# Nanobody substitutions against a Streptomyces hydantoinase B/oxoprolinase domain-containing protein

Target sequence: MRTPDRYRLTFTHEGSGIGATTDKVVVERTDTLGPGGNPVYCDPTGILRAEISPAGEVRMLASGGYQSPLPPSAEPLRQS

Starting nanobody, numbered sequentially along the chain: EVQLVESGGGLVQPGGSLTLSCAASGFPVISVIMAWYRQAPGKKRELVAGIIFRTGTEYADSVKGRFTISRDNAKNSVYLQMNSLRAEDTAVYYCAAVVPFEEIDRARLYWGQGTLVTVSS

Backbone model:
């Protein structure tokens, strides 16, 4: 079973007003494992860090100030 | 077309302050990760500060407590307030953005041209 090299994370931000707002970022696999033993993925700046399980479960790691009641969804991207 | 234009660099004395500006076009700054990097001569470009989507911020340890990143969504601009400047802060400062275009399967950093900050007695 191969672990994806990249994911697209989609964050849903529910604010007051009109509808839900989403933000997206592509993260790439690092050589590091998170506290749960799954690979850590990061954006190109390294600021957004997440541990993602083989089942696509996302755990955001201690990154600067971003907080959401719901974890982002993760869509695996094709390798190449 | 994505463009990032930095301004506000200059010569300043140690202990002084300076505000850098980054005007963005081609995307809304609120929906991406915006960052400031710097590169001193002979050194690798390093992350200084970042602002994540709507509220998240992150700072390099060397600038925590001295630098503040902020955003003005109406002007589509990002700022770096630099206080208590030291000679070691001398570098070209670059604005960068992580813009997730649908036609690209990988995130990439888009860079401005840079603005020089010199901290010298």
């Amino acid at each position: 079973m191969r672990t994806p090299d990249r994911y697209r994370l989609t964050f849903t931000h529910e604010g007051s007003g009109i509808g839900a707002t989403t933000d997206k970022v592509v993260v790439e696999r690092t050589d590091t494992l998170g506290p749960g033993g799954n690979p850590v993925y990061c954006d190109p700046t390294g600021i957004l860090r997440a541990e993602i399980s083989p089942a696509g479960e996302v755990r955001m790691l201690a990154s600067g100030g971003y907080q959401s009641p719901l974890p982002p969804s993760a869509e695996p991207l094709r390798q190449s | 077309e994505v463009q990032l234009v930095e301004s506000g660099g200059g010569l300043v004395q140690p202990g002084g302050s300076l505000t850098l500006s980054c005007a963005a076009s081609g995307f809304p700054v609120i929906s991406v990760i915006m960052a400031w990097y710097r590169q001193a001569p002979g050194k690798k470009r390093e992350l200084v500060a970042g602002i994540i989507f709507r509220t998240g911020t992150e700072y390099a340890d060397s600038v925590k407590g001295r630098f503040t990143i902020s955003r003005d969504n109406a002007k589509n601009s990002v700022y770096l307030q630099m206080n208590s400047l030291r000679a070691e802060d001398t570098a070209v400062y670059y604005c960068a953005a992580v813009v997730p275009f649908e036609e690209i399967d990988r995130a990439r950093l888009y860079w401005g041209q840079g603005t020089l900050v010199t901290v010298s007695s």

All structures and binding outcomes here are computed predictions, and none comes from a measurement.

## The CDR loops and their target partners

What does Gly50Glu + Asp105Glu do to the starting nanobody, our first template? Its Gly50 grazes target Ile47, while Asp105 forms a salt bridge with target Arg8 and a backbone hydrogen bond to Arg6. Predicted affinity is far lower. The mutant cannot be placed reliably on the target, so no contacts are available to show which substitution is responsible.

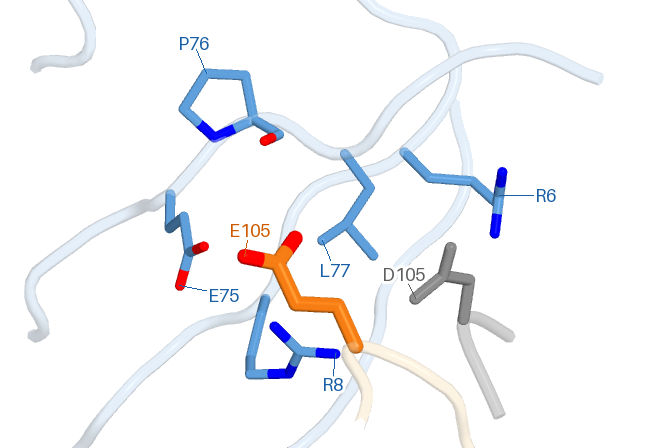
Asp105Glu laid onto the template's pose near target Arg6, Arg8 and Leu77, with the old side chain gray, the new one orange and target residues blue. In every panel, a dashed line is a polar contact in that particular model; only those that persist from model to model count as bonds in the text.

How does Ile33Met + Ile52Met fare? In CDR1, Ile33 rests on target Asp43 and Leu48; in CDR2, Ile52 meets target Ile47, Leu48 and Tyr66. The pair is predicted to be strongly deleterious, and no dependable binding mode emerges. Flexible methionines may fit this largely hydrophobic patch less well than branched isoleucines, though their effects cannot be separated.

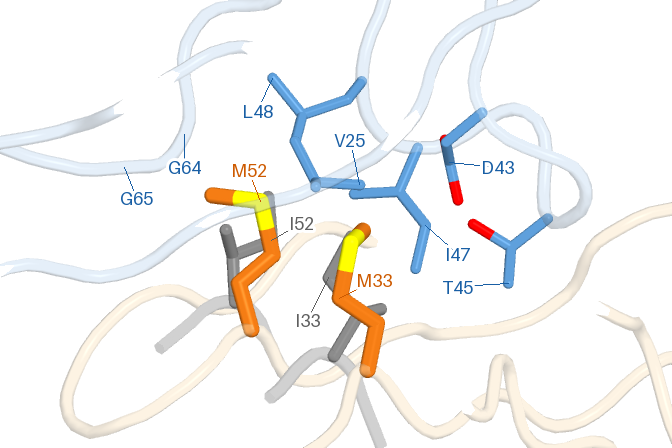
Ile33Met + Ile52Met beside target Asp43, Ile47 and Leu48.

What about Asp105Glu alone, lengthening the CDR3 side chain that pairs with target Arg8? This is predicted to be neutral, and the template stays. Glu105 keeps the backbone bond to target Arg6 and trades the salt bridge for contact with Leu77, while binder Glu58 loses a hydrogen bond. This implicates Gly50Glu in the first mutant, perhaps because position 50 has no room for a charged side chain.

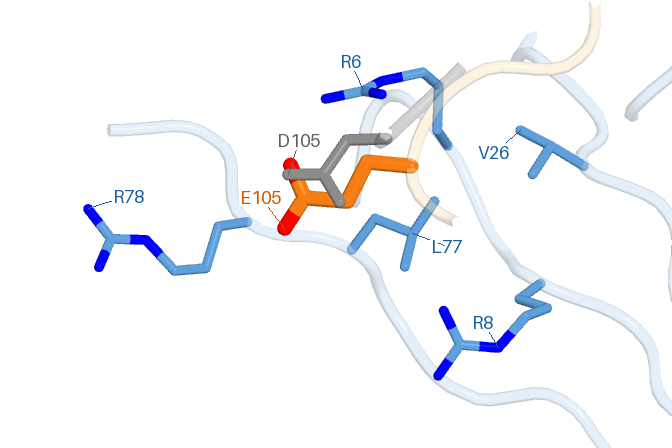
Asp105Glu among target Arg6, Arg8 and Leu77.

What follows from Leu109Asn, at a CDR3 leucine lying against target Pro44? Predicted affinity is much lower, and the modelled complex is too uncertain to read. A small polar amide is probably a poor replacement for leucine against the nonpolar proline ring.

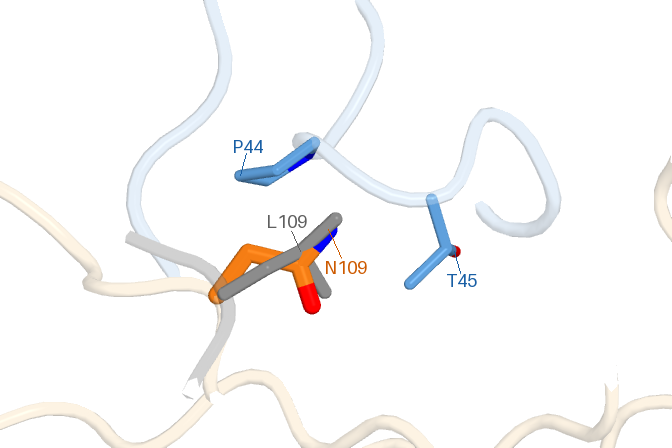
Leu109Asn next to target Pro44 and Thr45.

How does Thr55Leu + Asp105Asn compare? Thr55 in CDR2 has no consistent partner, and Asp105 bonds to target Arg6 and Arg8. The mutant is predicted to be beneficial and becomes the template. Leu55 reaches target Phe11, while Asn105 keeps the Arg6 bond, hydrogen-bonds to Arg8 and touches Leu77. Binder Arg106 gains a salt bridge with target Glu28, although some packing is lost elsewhere. Burying leucine against an aromatic ring may help, but this mutant alone cannot assign the credit.

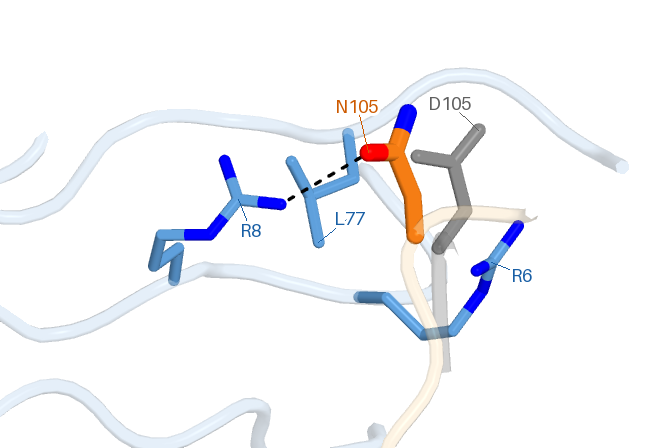
Asp105Asn with target Arg6, Arg8 and Leu77.

## Around target Asp23, Ile47 and Leu48

What is the effect of Phe53Tyr + Val98Tyr? Phe53 in CDR2 contacts target Phe11, Asp23 and Val25, and Val98 in CDR3 sits against target Pro44. Together the substitutions are predicted to be severely deleterious, with no trustworthy pose. Either a buried hydroxyl at 53 or the much larger side chain at 98 could disturb the fit.

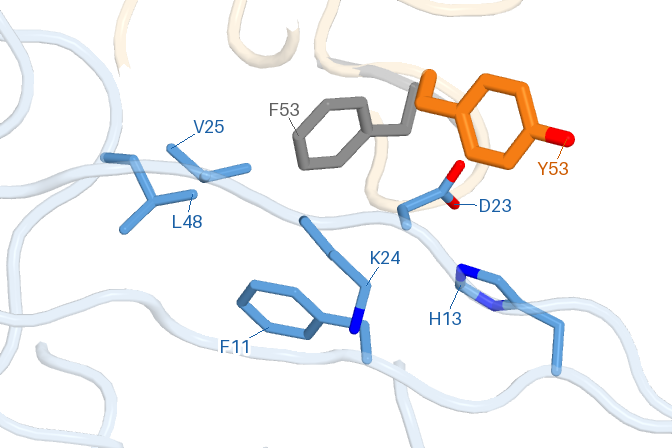
Phe53Tyr near target Phe11, Asp23 and Val25.

And Ile52His, where the template's isoleucine leans on target Ile47? Predicted affinity is far lower. His52 finds no stable partner and binder Leu55 leaves target Phe11, though binder Ile33 picks up Ile47. The polar ring seems ill suited to this hydrophobic spot.

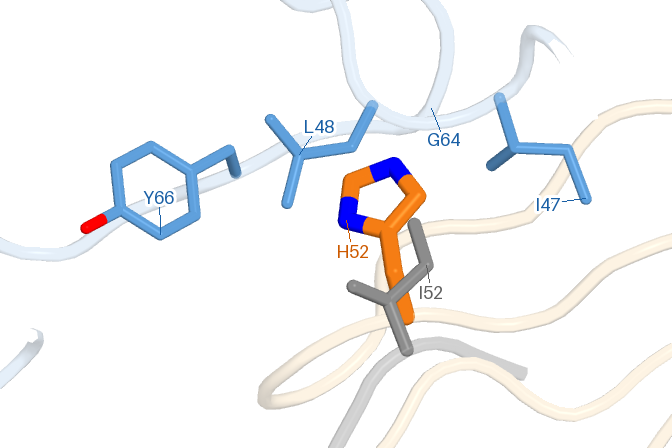
Ile52His facing target Ile47, Leu48 and Tyr66.

What happens with Arg54Leu + Glu58Val in CDR2? Arg54 touches target His13 and forms a salt bridge with Asp23, while Glu58 lies against target Ile47 and Ser63. Predicted affinity is about unchanged, and neither substitution is kept. Leu54 still contacts His13, Val58 still contacts Ile47, and binder Ile52 gains target Leu48. The salt bridge may contribute little, or the two changes may offset each other.

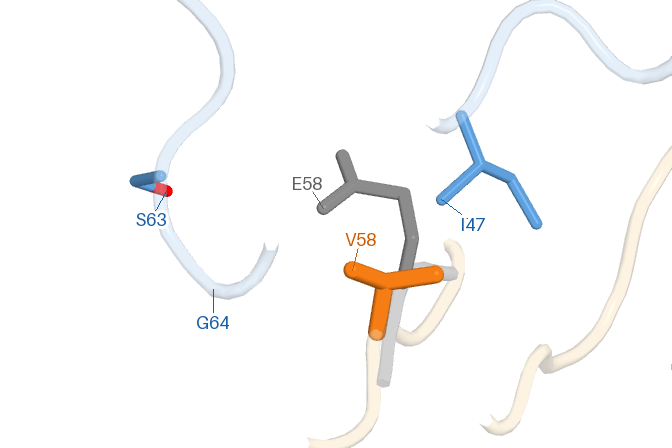
Glu58Val alongside target Ile47, Ser63 and Gly64.

How does the template respond to Ser31Thr, at a CDR1 serine that just brushes target Asp23? The change is predicted to be neutral and is not adopted. Thr31 makes no lasting contact, though binder Ile52 again reaches target Leu48. Position 31 is probably too peripheral for an added methyl group to matter.

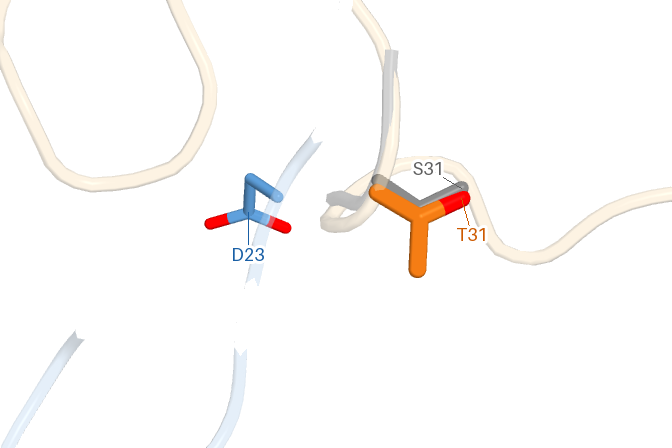
Ser31Thr near target Asp23.

What comes of Ile52Phe + Leu55His, at residues touching target Ile47 and Phe11, respectively? The combination is predicted to be deleterious. Phe52 spreads across target Ile47, Leu48 and Tyr66, and binder Phe53 regains Leu48, but His55 has no consistent contact. Losing the leucine's packing may outweigh what the aromatic ring adds, although neither substitution is tested alone.

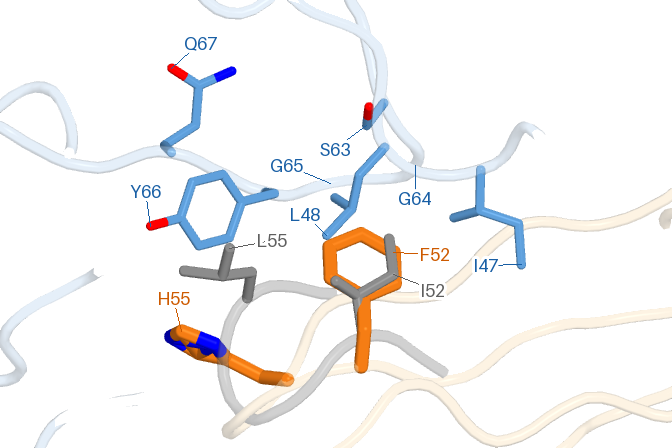
Ile52Phe + Leu55His with target Ile47, Leu48 and Tyr66.

## The target's arginines and its Pro44 and Ser63 loops

What does Asn105His do, given that the asparagine engages target Arg6, Arg8 and Leu77? Predicted affinity holds steady, so asparagine stays. His105 retains the backbone bond to Arg6 and the Leu77 contact but loses the bond to Arg8. Binder Leu55 and Thr57 gain backbone bonds to target Gln67 and Gly65. Either these compensate or the Arg8 bond matters little.

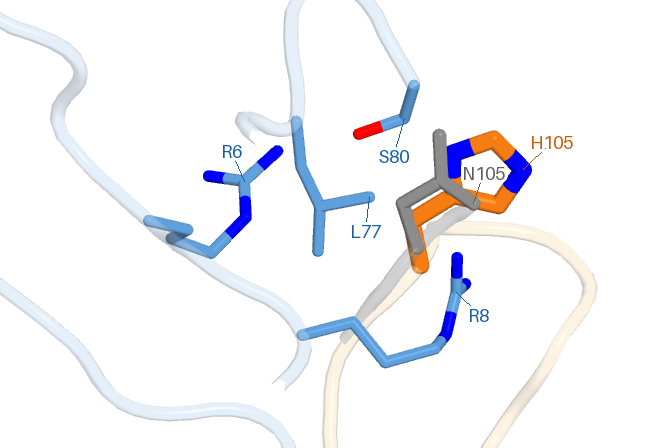
Asn105His among target Arg6, Arg8 and Leu77.

How does Ile52Asn fare at the contact with target Ile47? Predicted affinity is lower. Asn52 has no steady partner, binder Leu55 loses target Phe11, and binder Arg106 loses its salt bridge with target Glu28. As with histidine, a polar side chain at 52 appears to loosen the packing around it.

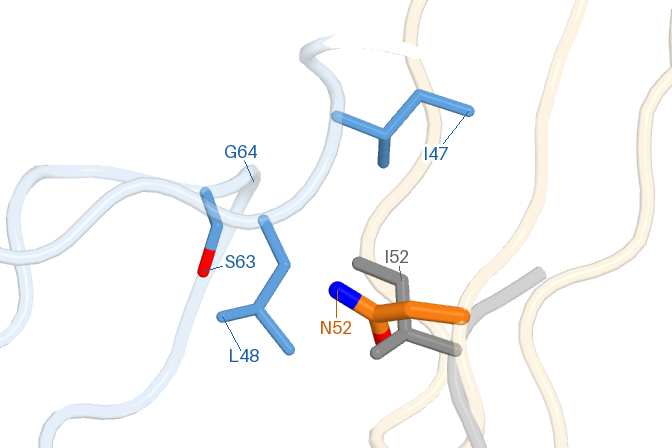
Ile52Asn beside target Ile47, Leu48 and Ser63.

What about Val98Phe + Ala107Asn, replacing two small CDR3 residues that rest on target Pro44? This mutant is predicted to be strongly deleterious. Phe98 touches target Pro44 and Thr45, Asn107 hydrogen-bonds to the backbone of target Val26, and binder Glu102 gains a salt bridge with target Lys24. These contacts do not explain the loss, though crowding near Pro44 is one possibility.

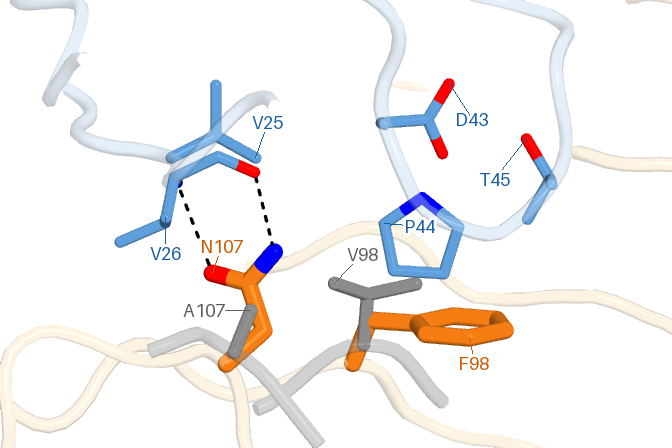
Val98Phe + Ala107Asn around target Val26, Pro44 and Thr45.

What is the result of Glu58His, where the glutamate lies against target Ile47 and Ser63? Predicted affinity is higher, and His58 joins the template. It keeps the Ile47 contact and hydrogen-bonds to the Ser63 backbone, while binder Ile52 gains target Leu48. Histidine plausibly suits this spot by offering both a flat packing surface and a hydrogen-bonding nitrogen, which the earlier valine lacks.

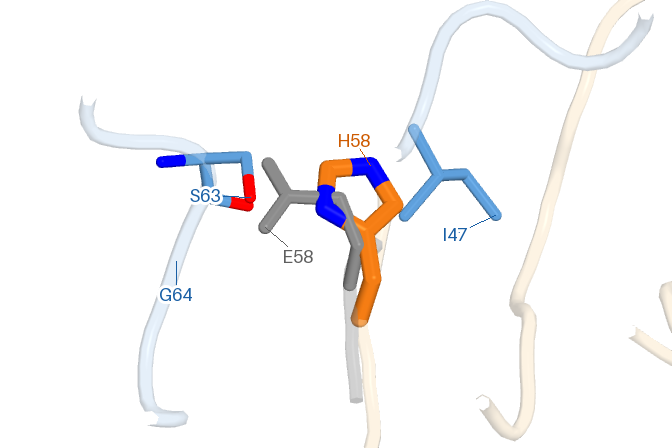
Glu58His next to target Ile47, Ser63 and Gly64.

## The target strands bearing Arg6 and Asp23

How does Asn105Glu affect the position touching target Arg6, Arg8 and Leu77? It is predicted to be neutral and is not carried forward. Glu105 holds the backbone bond to Arg6 and the Leu77 contact, but forms no salt bridge with Arg8. Since glutamate performs like both aspartate and asparagine here, the earlier gain from Thr55Leu + Asp105Asn probably owes more to the leucine.

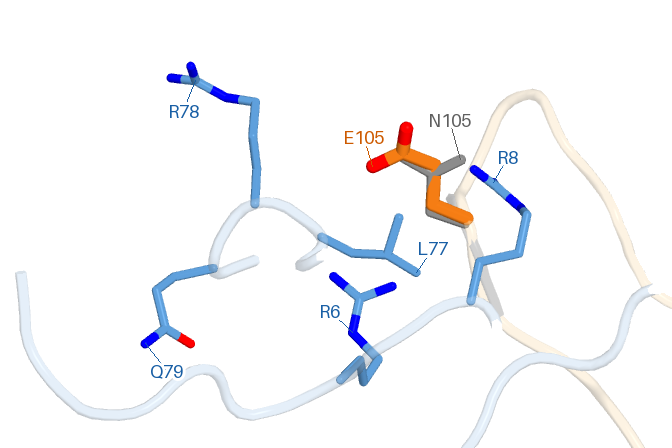
Asn105Glu near target Arg6, Arg8 and Leu77.

What happens with Phe53Tyr + Asn105Tyr? Phe53 meets target Phe11, Asp23 and Val25, and Asn105 meets target Arg6, Arg8 and Leu77. The pair is predicted to be deleterious. Tyr53 loses Phe11 and bonds to the backbone of target Lys24, while Tyr105 adds hydrogen bonds to Arg6 and the backbone of target Arg78. Binder Arg106, however, loses its packing against Arg6 and its salt bridge with target Glu28. The rearrangement may cost more than the new bonds return, and either tyrosine could be responsible.

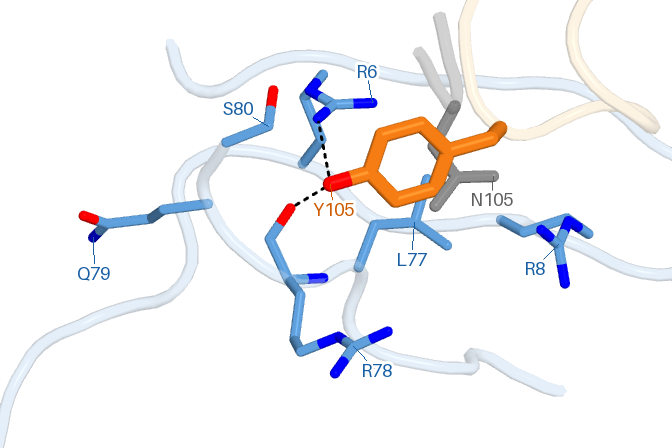
Asn105Tyr with target Arg6, Arg8, Leu77 and Arg78.

And Phe53Met, replacing that same ring against target Phe11, Asp23 and Val25? This substitution is predicted to be beneficial and enters the template. Met53 keeps Asp23 and Val25 but gives up Phe11. Binder Arg54 now packs against Asp23 and bonds to it through its own backbone, and binder Leu55 reaches target Leu48. A slimmer, flexible hydrophobic side chain may let CDR2 settle closer.

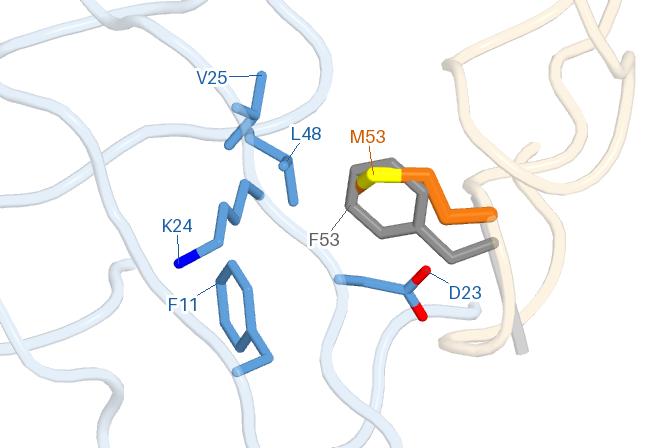
Phe53Met beside target Phe11, Asp23, Val25 and Leu48.

What does Thr57Lys + Asn105Gly do? Thr57 in CDR2 only skims target Gly64, Gly65 and Tyr66, while Asn105 contacts target Arg6, Arg8 and Leu77. Predicted affinity is essentially the same, and the template stands. Lys57 grazes Tyr66, Gly105 keeps only the backbone bond to Arg6, and binder Met53 loses target Val25. This suggests that position 105 works mainly through its backbone.

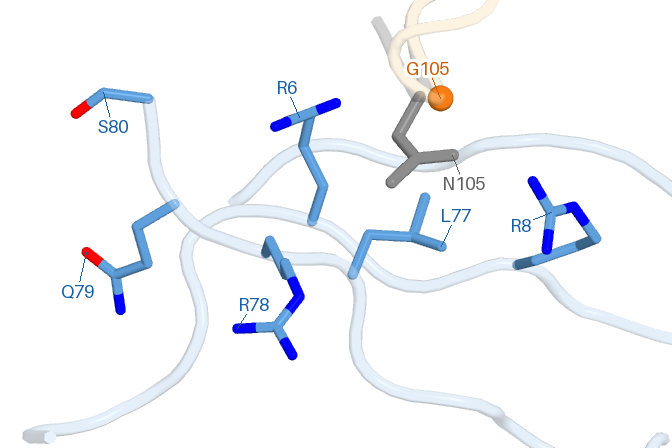
Asn105Gly near target Arg6, Arg8 and Leu77.

## The whole interface

The best design carries Phe53Met + Thr55Leu + Glu58His + Asp105Asn. Its predicted affinity is far higher than the starting nanobody's, and its interface is modelled with confidence.

Its sequence: EVQLVESGGGLVQPGGSLTLSCAASGFPVISVIMAWYRQAPGKKRELVAGIIMRLGTHYADSVKGRFTISRDNAKNSVYLQMNSLRAEDTAVYYCAAVVPFEEINRARLYWGQGTLVTVSS

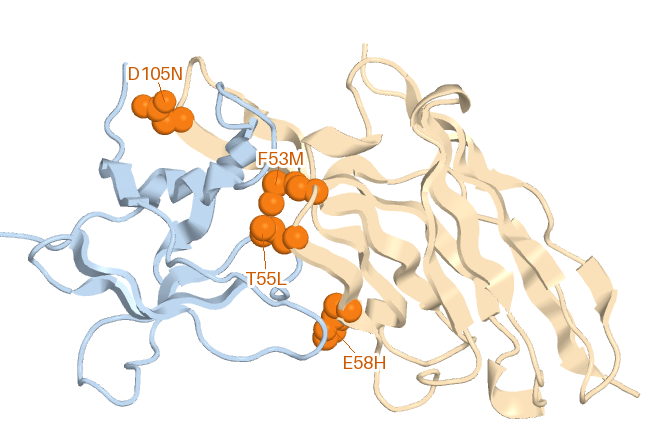
The final complex, with the target pale blue, the binder pale orange and side chains that differ from the start as orange spheres.

The predictions favor a largely hydrophobic CDR2: isoleucine at 52 against target Ile47 and Leu48, methionine at 53 against target Asp23 and Val25, and leucine at 55 against target Phe11, His13, Leu48 and Tyr66. Beside these, they favor histidine at 58, which combines packing with a hydrogen bond to the target backbone. Binder Ile33 and framework Leu47 complete the cover over target Leu48 and Ile47.

In CDR3, they favor keeping nonpolar Val98 and Leu109, which meet target Pro44 in the starting design, along with the backbone bond from position 105 to target Arg6. That position accepts varied side chains, and the substitutions tried at 31, 54 and 57 also appear tolerated.

They disfavor polar residues at binder positions 52 and 109, and probably glutamate at 50. Judging only from double mutants, they also disfavor aromatic bulk at 98, tyrosine at 53 and histidine at 55. Extra hydrogen bonds or salt bridges do not by themselves ensure higher predicted affinity, so the nonpolar packing is the first thing to preserve.